The target is a GIY-YIG domain-containing protein from a viral metagenome.

Target sequence: MHHSDDIECVPMQSWYVYCLATYNAPICTYIGATVDRDRRLRQHNGELKGGAKKTSMRKGDWYRVCSVSGFTDSHKALSFEWHWKQFSRKLQGTPLEKREKGLKICLEWASKLWPELVLEVV

Starting minibinder: MKYTDKELRELFVKGLRKILKDRGFTKKQVEKIAESFKKLPNKEFKERLKLFKDNYGEEYNINF

In silico complex, binder last:
Amino acid sequence: MHHSDDIECVPMQSWYVYCLATYNAPICTYIGATVDRDRRLRQHNGELKGGAKKTSMRKGDWYRVCSVSGFTDSHKALSFEWHWKQFSRKLQGTPLEKREKGLKICLEWASKLWPELVLEVV
Amino acid sequence: MKYTDKELRELFVKGLRKILKDRGFTKKQVEKIAESFKKLPNKEFKERLKLFKDNYGEEYNINF
């Protein structure tokens, strides 16, 4: 028997799924997953090492539009991310409109599985 | 049909490692994430594999 909920003996890794957009046109978006949203944004913008291949062409131009928290492990976060991308691709609109609509669908889907998820709009 | 469940898991994590590396994850992060997927129960694993192939299959030429 373990008491991880009652005792802070084994830290739970908290994951986020986030959406970035570019400040400057053409507006591009990116969906990713991380344990540290602020450090990750700095990586995407080239302030720190470890940025993603797909965001490297627009270093310094990225901001975080929103993030979803409450994932207790990486495979749940990546599953949410992959569903969000999949749902977004089928929709019509600007890049940001597609991500927003896709997020709504993704949250509706995920709320049945993971009711503790929290959306933060920046 | 073409691959056993064990072989599918190994092929999946191989592709996943490549994609996570391209996204800037460290070697330690990549291995930890890959292990978490590799240990999923069969039903969950197959759902994740389908999503993975739908998202990355064309870009990374994944066809298993």

All structures and binding effects described here were predicted by computer, not measured in a laboratory.

## Variant 1: R23K, N55M

With R23K and N55M, predicted binding deteriorated. The binder's Lys23 kept the arginine's backbone hydrogen bond to target Arg40 and salt bridge with Glu81, and added contact with Leu78. Met55 lay against target Trp82, Lys85 and Gln86 but lacked the asparagine's hydrogen bond to the Trp82 backbone. Elsewhere, binder Arg48 lost its hydrogen bond to target His75, perhaps another cost that a new salt bridge from binder Asp54 to target Arg89 could not offset. The starting design remained the reference.

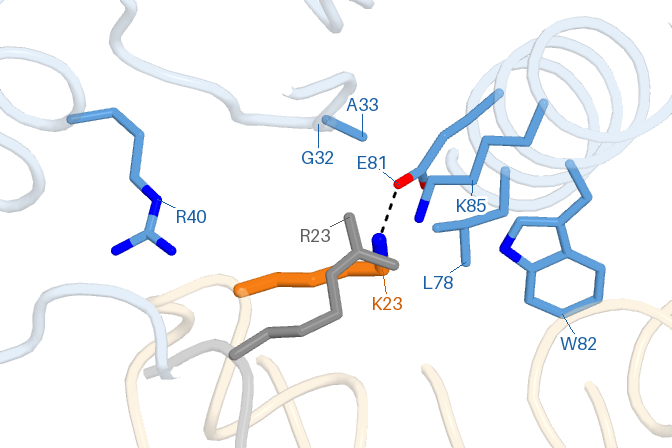
R23K near target Arg40, Leu78 and Glu81, with the old side chain gray, the new one orange and target residues blue. Throughout, dashed lines are the polar contacts of just the one model drawn; some don't hold up in repeat predictions, and the text doesn't count them.

## Variant 2: F37Y, L40V, L51N, F52V

The computed effect of F37Y, L40V, L51N and F52V was a large reduction in binding. No reliable pose emerged, leaving the new contacts unknown. The original residues had covered target His75, Leu78, Trp82 and His83, a patch that smaller or more polar replacements may have suited poorly.

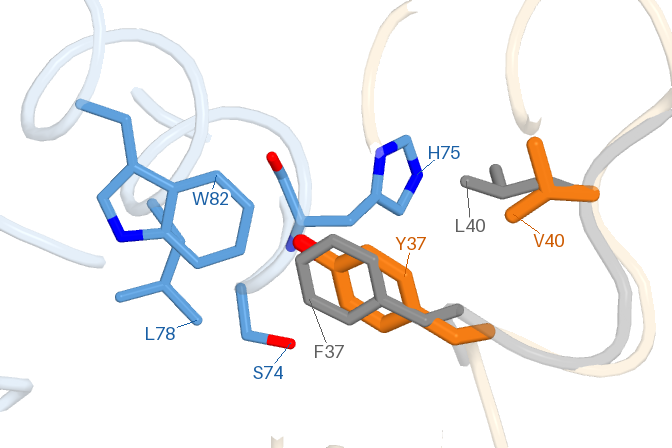
F37Y and L40V overlaid on the reference pose, near target His75, Leu78 and Trp82.

## Variant 3: R23L, L40A, Y56R, E59F

The predicted verdict on R23L, L40A, Y56R and E59F was strongly detrimental, with the binder's placement uncertain. Leu23 and Phe59 could not form the reference's salt bridges to target Glu81 and Lys54. Arg56 also put positive charge where tyrosine had hydrogen-bonded to target Lys85, inviting repulsion.

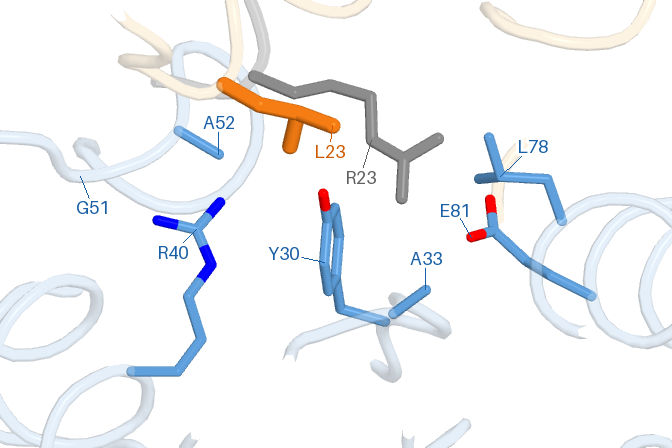
R23L on the reference pose, near target Arg40, Leu78 and Glu81.

## Variant 4: V30I, S36D, F52L, E59P

With V30I, S36D, F52L and E59P, the modelled association weakened sharply and had no dependable geometry. In the reference, Val30 had made no lasting target contact, Ser36 had hydrogen-bonded to target Ser74, and Phe52 had rested on Trp82. Proline could not replace Glu59's salt bridge with target Lys54, though no single change could be blamed.

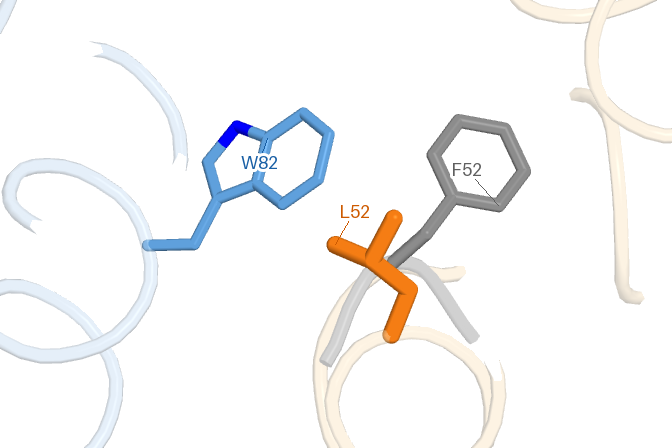
F52L on the reference pose, beside target Trp82.

## Variant 5: F12V, D22Y, F37Y, L51P

F12V, D22Y, F37Y and L51P greatly reduced predicted binding, leaving the pose unresolved. Binder Phe12, Phe37 and Leu51 had all touched target Trp82, while Asp22 had met Lys53. Besides disturbing these contacts, the variant put proline in the binder's third helix, possibly distorting it.

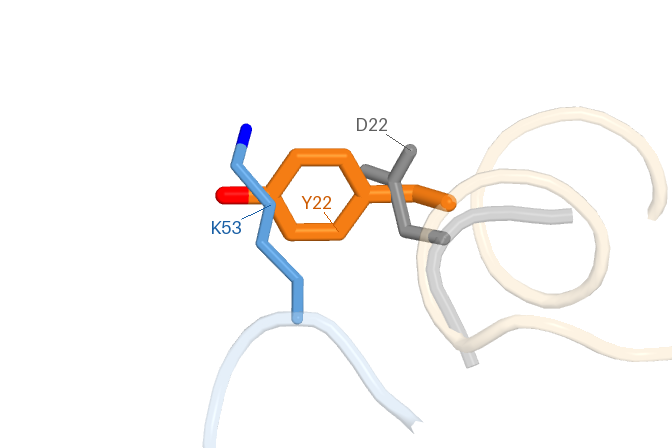
D22Y on the reference pose, beside target Lys53.

## Variant 6: L20F, L40I, R48A, Y56F

L20F, L40I, R48A and Y56F were judged very harmful to computed binding, and no trustworthy complex formed. Alanine removed the side chain that had reached target His75 and Ser79. Phe56 kept a ring but lacked the hydroxyl for hydrogen bonding to target Trp82 and Lys85. Either loss may have mattered, as may extra bulk where binder Leu20 had only grazed target Leu78.

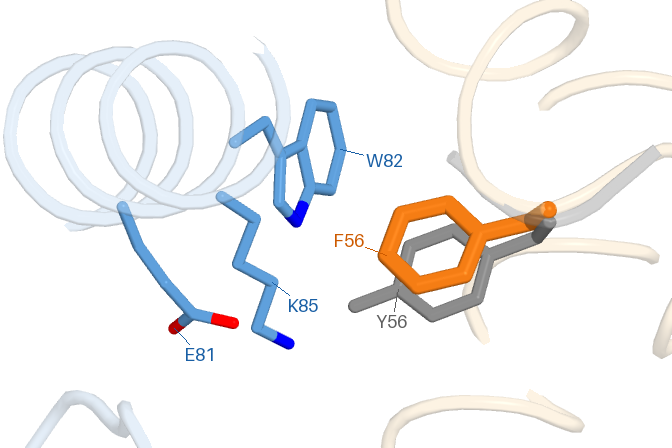
Y56F on the reference pose, near target Glu81, Trp82 and Lys85.

## Variant 7: L16N, I33V

With L16N and I33V, predicted association fell steeply, and the binder could not be placed with confidence. Its Leu16 had leaned on target Trp82, and its Ile33 on Trp15 and Ser74. A polar amide and a shorter side chain plausibly gave those tryptophans less hydrophobic cover.

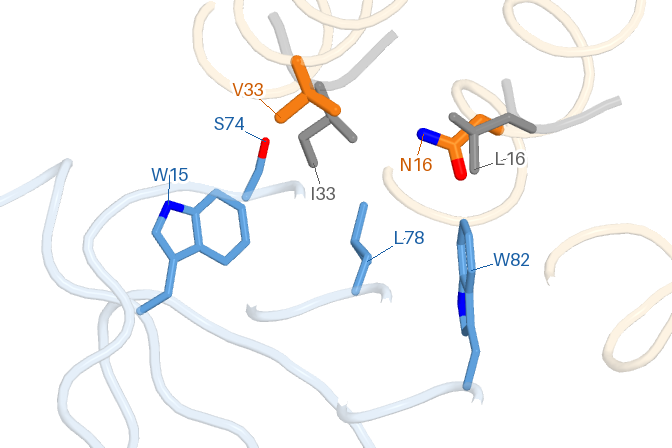
I33V and L16N with target Trp15, Ser74, Leu78 and Trp82.

## Variant 8: D22W, G24T, F37S, Y56L

The effect of D22W, G24T, F37S and Y56L was a large drop in predicted binding, without a credible pose. The variant gave up both binder rings, Phe37 and Tyr56, that had touched target Trp82. It also added bulk where Asp22 had met target Lys53 and Gly24 had brushed Gly50 and Gly51, possibly crowding that loop.

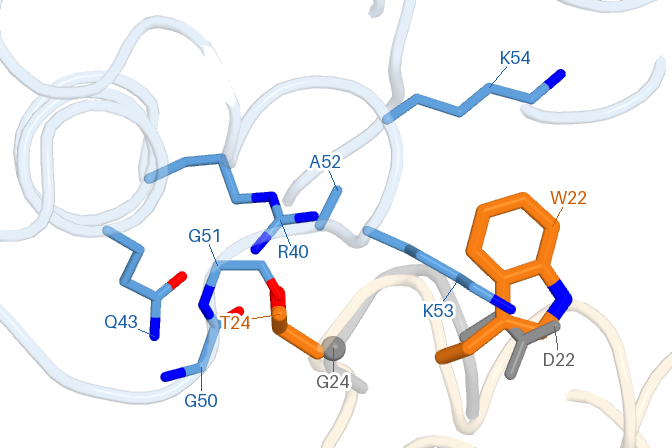
D22W and G24T on the reference pose, near target Gly50, Gly51 and Lys53.

## Variant 9: R23A, R48N, L51N, Y56D

The computed verdict on R23A, R48N, L51N and Y56D was heavily unfavorable, and the docking was uncertain. Ala23 could not pair with target Glu81. The other changes put short polar groups along the binder's third helix, probably exposing target Trp82 and His83.

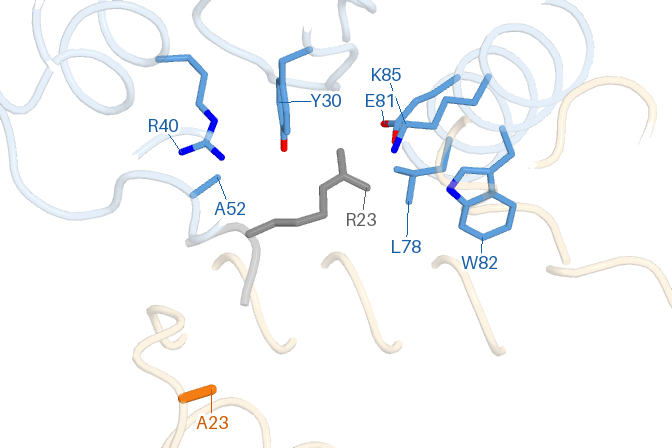
R23A on the reference pose, near target Arg40, Leu78 and Glu81.

## Variant 10: L16M, D22F, F25W, D54S

With L16M, D22F, F25W and D54S, binding was predicted to deteriorate badly. No convincing pose showed how the new residues sat. The originals had contacted target Trp82, Lys53, Trp15 and Gln86, respectively. Larger rings may have fitted poorly, but the old contacts did not identify a cause.

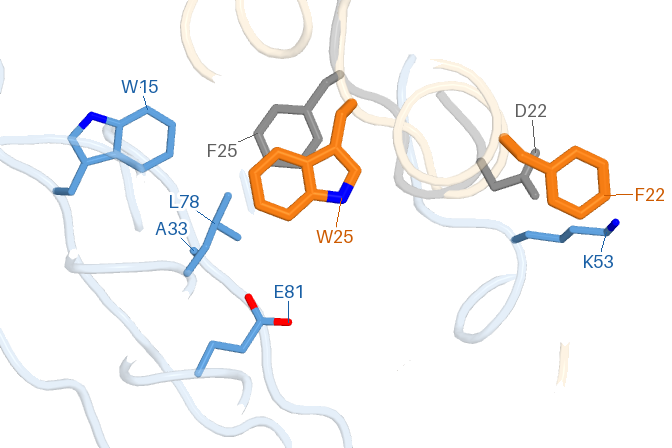
F25W and D22F on the reference pose, near target Trp15 and Lys53.

## Variant 11: G24Q, I33K

G24Q and I33K cut modelled binding severely and left the arrangement in doubt. Lysine brought a charge where binder Ile33 had offered hydrocarbon to target Trp15. Replacing Gly24 may also have strained the binder's loop, since glycine allows unusual backbone angles.

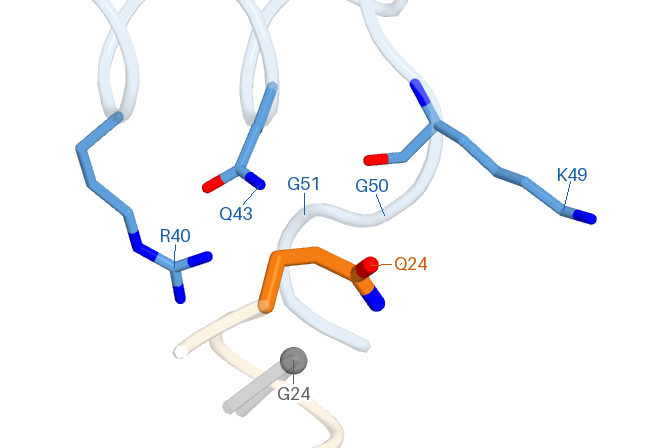
G24Q near target Arg40, Gly50 and Gly51.

## Variant 12: F37V, L40Y

F37V and L40Y came out as strongly detrimental to predicted binding, with no settled pose. Both original residues had touched target His75, and Phe37 had also reached Leu78 and Trp82. Shrinking one while enlarging the other apparently failed to reproduce their fit.

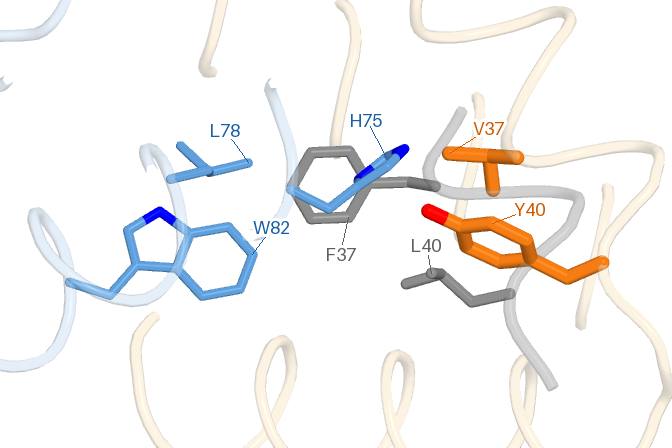
F37V and L40Y with target His75, Leu78 and Trp82.

## Variant 13: F12S, L16F, D54E, Y56W

With F12S, L16F, D54E and Y56W, expected binding worsened greatly, and the pose was unreliable. Binder positions 12, 16 and 56 had all bordered target Trp82, so their new shapes may have spoiled its surroundings. Glu54 kept the charge but lengthened the side chain that had hydrogen-bonded to target Gln86.

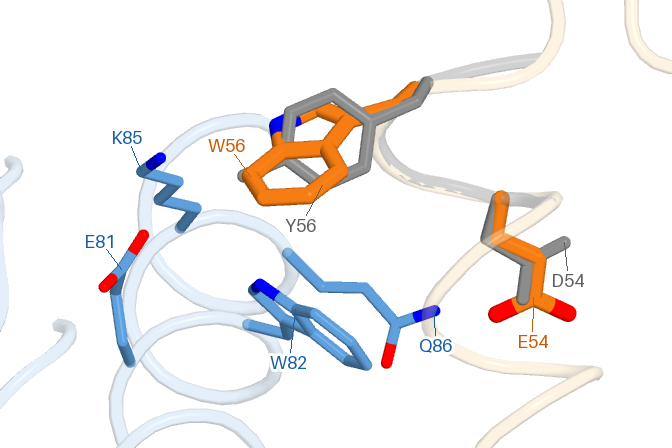
Y56W and D54E on the reference pose, near target Trp82, Lys85 and Gln86.

## Variant 14: F25M, L40V

The computed effect of F25M and L40V was a large reduction in binding. Met25 still touched target Trp15, but Val40 lost leucine's steady contact with His75, perhaps for lack of reach. Binder Glu59 gained packing against target Lys54. Meanwhile, the binder lost Asp22's backbone hydrogen bond to target Lys53, Ser36's bond to Ser74 and Phe37's contact with Trp82.

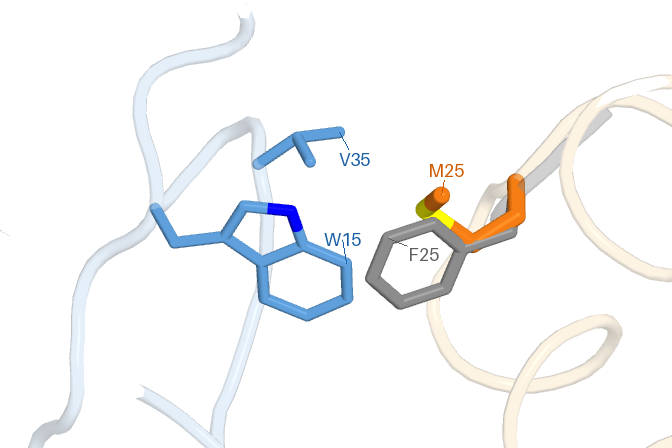
F25M near target Trp15 and Val35, with the old binder laid onto the new pose.

## Variant 15: S36N, F37N, Y56M, E59W

The predicted verdict on S36N, F37N, Y56M and E59W was severely negative, with no clear binding mode. Asn37 put a polar group where a ring had covered target Leu78. Met56 and Trp59 gave up the polar groups that had engaged target Lys85 and Lys54, probably compounding the damage.

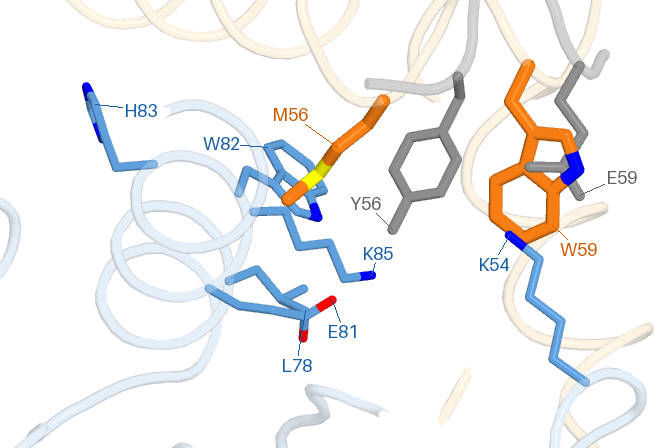
Y56M and E59W on the reference pose, near target Lys54, Trp82 and Lys85.

## Variant 16: R23K, R48F

With R23K and R48F, predicted association improved. Lys23 again kept its links to target Arg40 and Glu81 and reached Leu78, while staying near the like-charged Lys85. Phe48 traded arginine's hydrogen bond for packing against target His75 and Trp82, and retained contact with Ser79. Binder Asp22 gained hydrogen bonds to target Arg40 and the Lys53 backbone, plus contact with Ala52.

The three contacts lost at binder Asp22, Ser36 and Phe37 in variant 14 disappeared here too, so they alone were unlikely to explain that result. An aromatic ring plausibly suited the His75 and Trp82 surface, although R48F was never tested alone. Both changes were carried forward as the new reference.

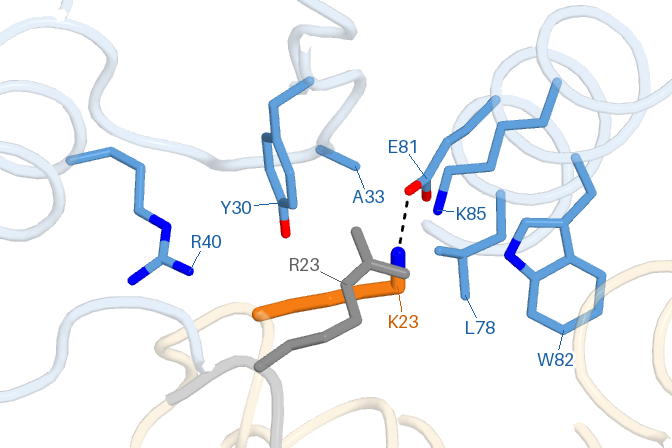
R23K near target Arg40, Leu78, Glu81 and Lys85.

## Variant 17: G15H, K18R, V30I, F52L

The effect of G15H, K18R, V30I and F52L, judged against the new reference, was an improvement in predicted binding. Binder positions 15, 18 and 30 had no lasting target contact before or after. Leu52 touched target Trp82 as phenylalanine had, and binder Phe48 now also reached Leu78.

The contacts explained this only partly. Leucine may have let its neighbor settle, or replacing glycine may have steadied the first helix. V30I and F52L had also appeared in variant 4, so their value could not be separated from the accompanying changes. All four were kept.

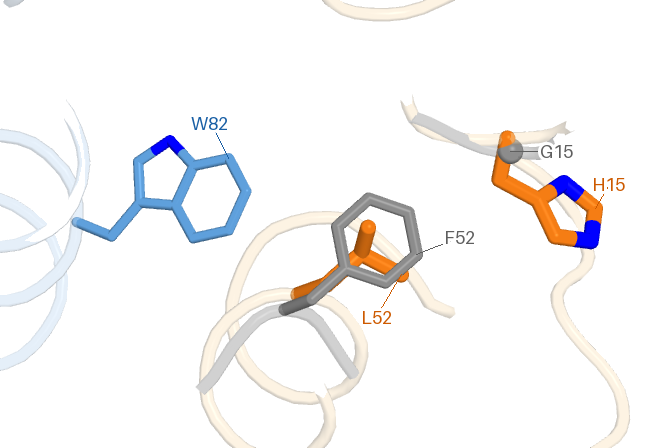
F52L and G15H, shown with target Trp82.

## The resulting design

Variant 17 was the best overall, with a confidently modelled interface and predicted binding far better than the start's. It carried G15H, K18R, R23K, V30I, R48F and F52L.

Final sequence: MKYTDKELRELFVKHLRRILKDKGFTKKQIEKIAESFKKLPNKEFKEFLKLLKDNYGEEYNINF

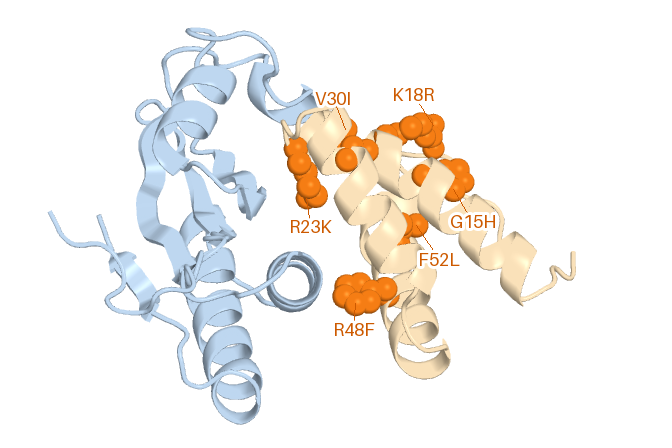
The final complex, with the target pale blue, the binder pale orange and side chains differing from the start as orange spheres.

## What the target wants

The predictions favored hydrophobic cover along the target helix from His75 to His83. Binder Leu16, Phe48, Leu51, Leu52 and Tyr56 surrounded target Trp82. Binder Phe37, Leu40 and Phe48 covered His75, with both rings also reaching Leu78. Nonpolar Phe25 and Ile33 served a second patch at target Trp15.

Around these patches, the favored design offered polar partners: binder Lys23 for target Glu81, Glu59 for Lys54, and Asp22 for Arg40 and Lys53. Binder Ser36, Asp54, Asn55 and Tyr56 supplied hydrogen bonds to target His75, Gln86, Trp82, Arg89 and Lys85.

The predictions disfavored variants that put small or polar residues at binder positions 16, 37 or 51, shortened Ile33, added bulk at 22 or 24, or removed the salt bridges. Every variant replacing Phe37, Leu40 or Tyr56 fared much worse. Because changes always came in groups, these preferences are inferences rather than proven requirements of single residues.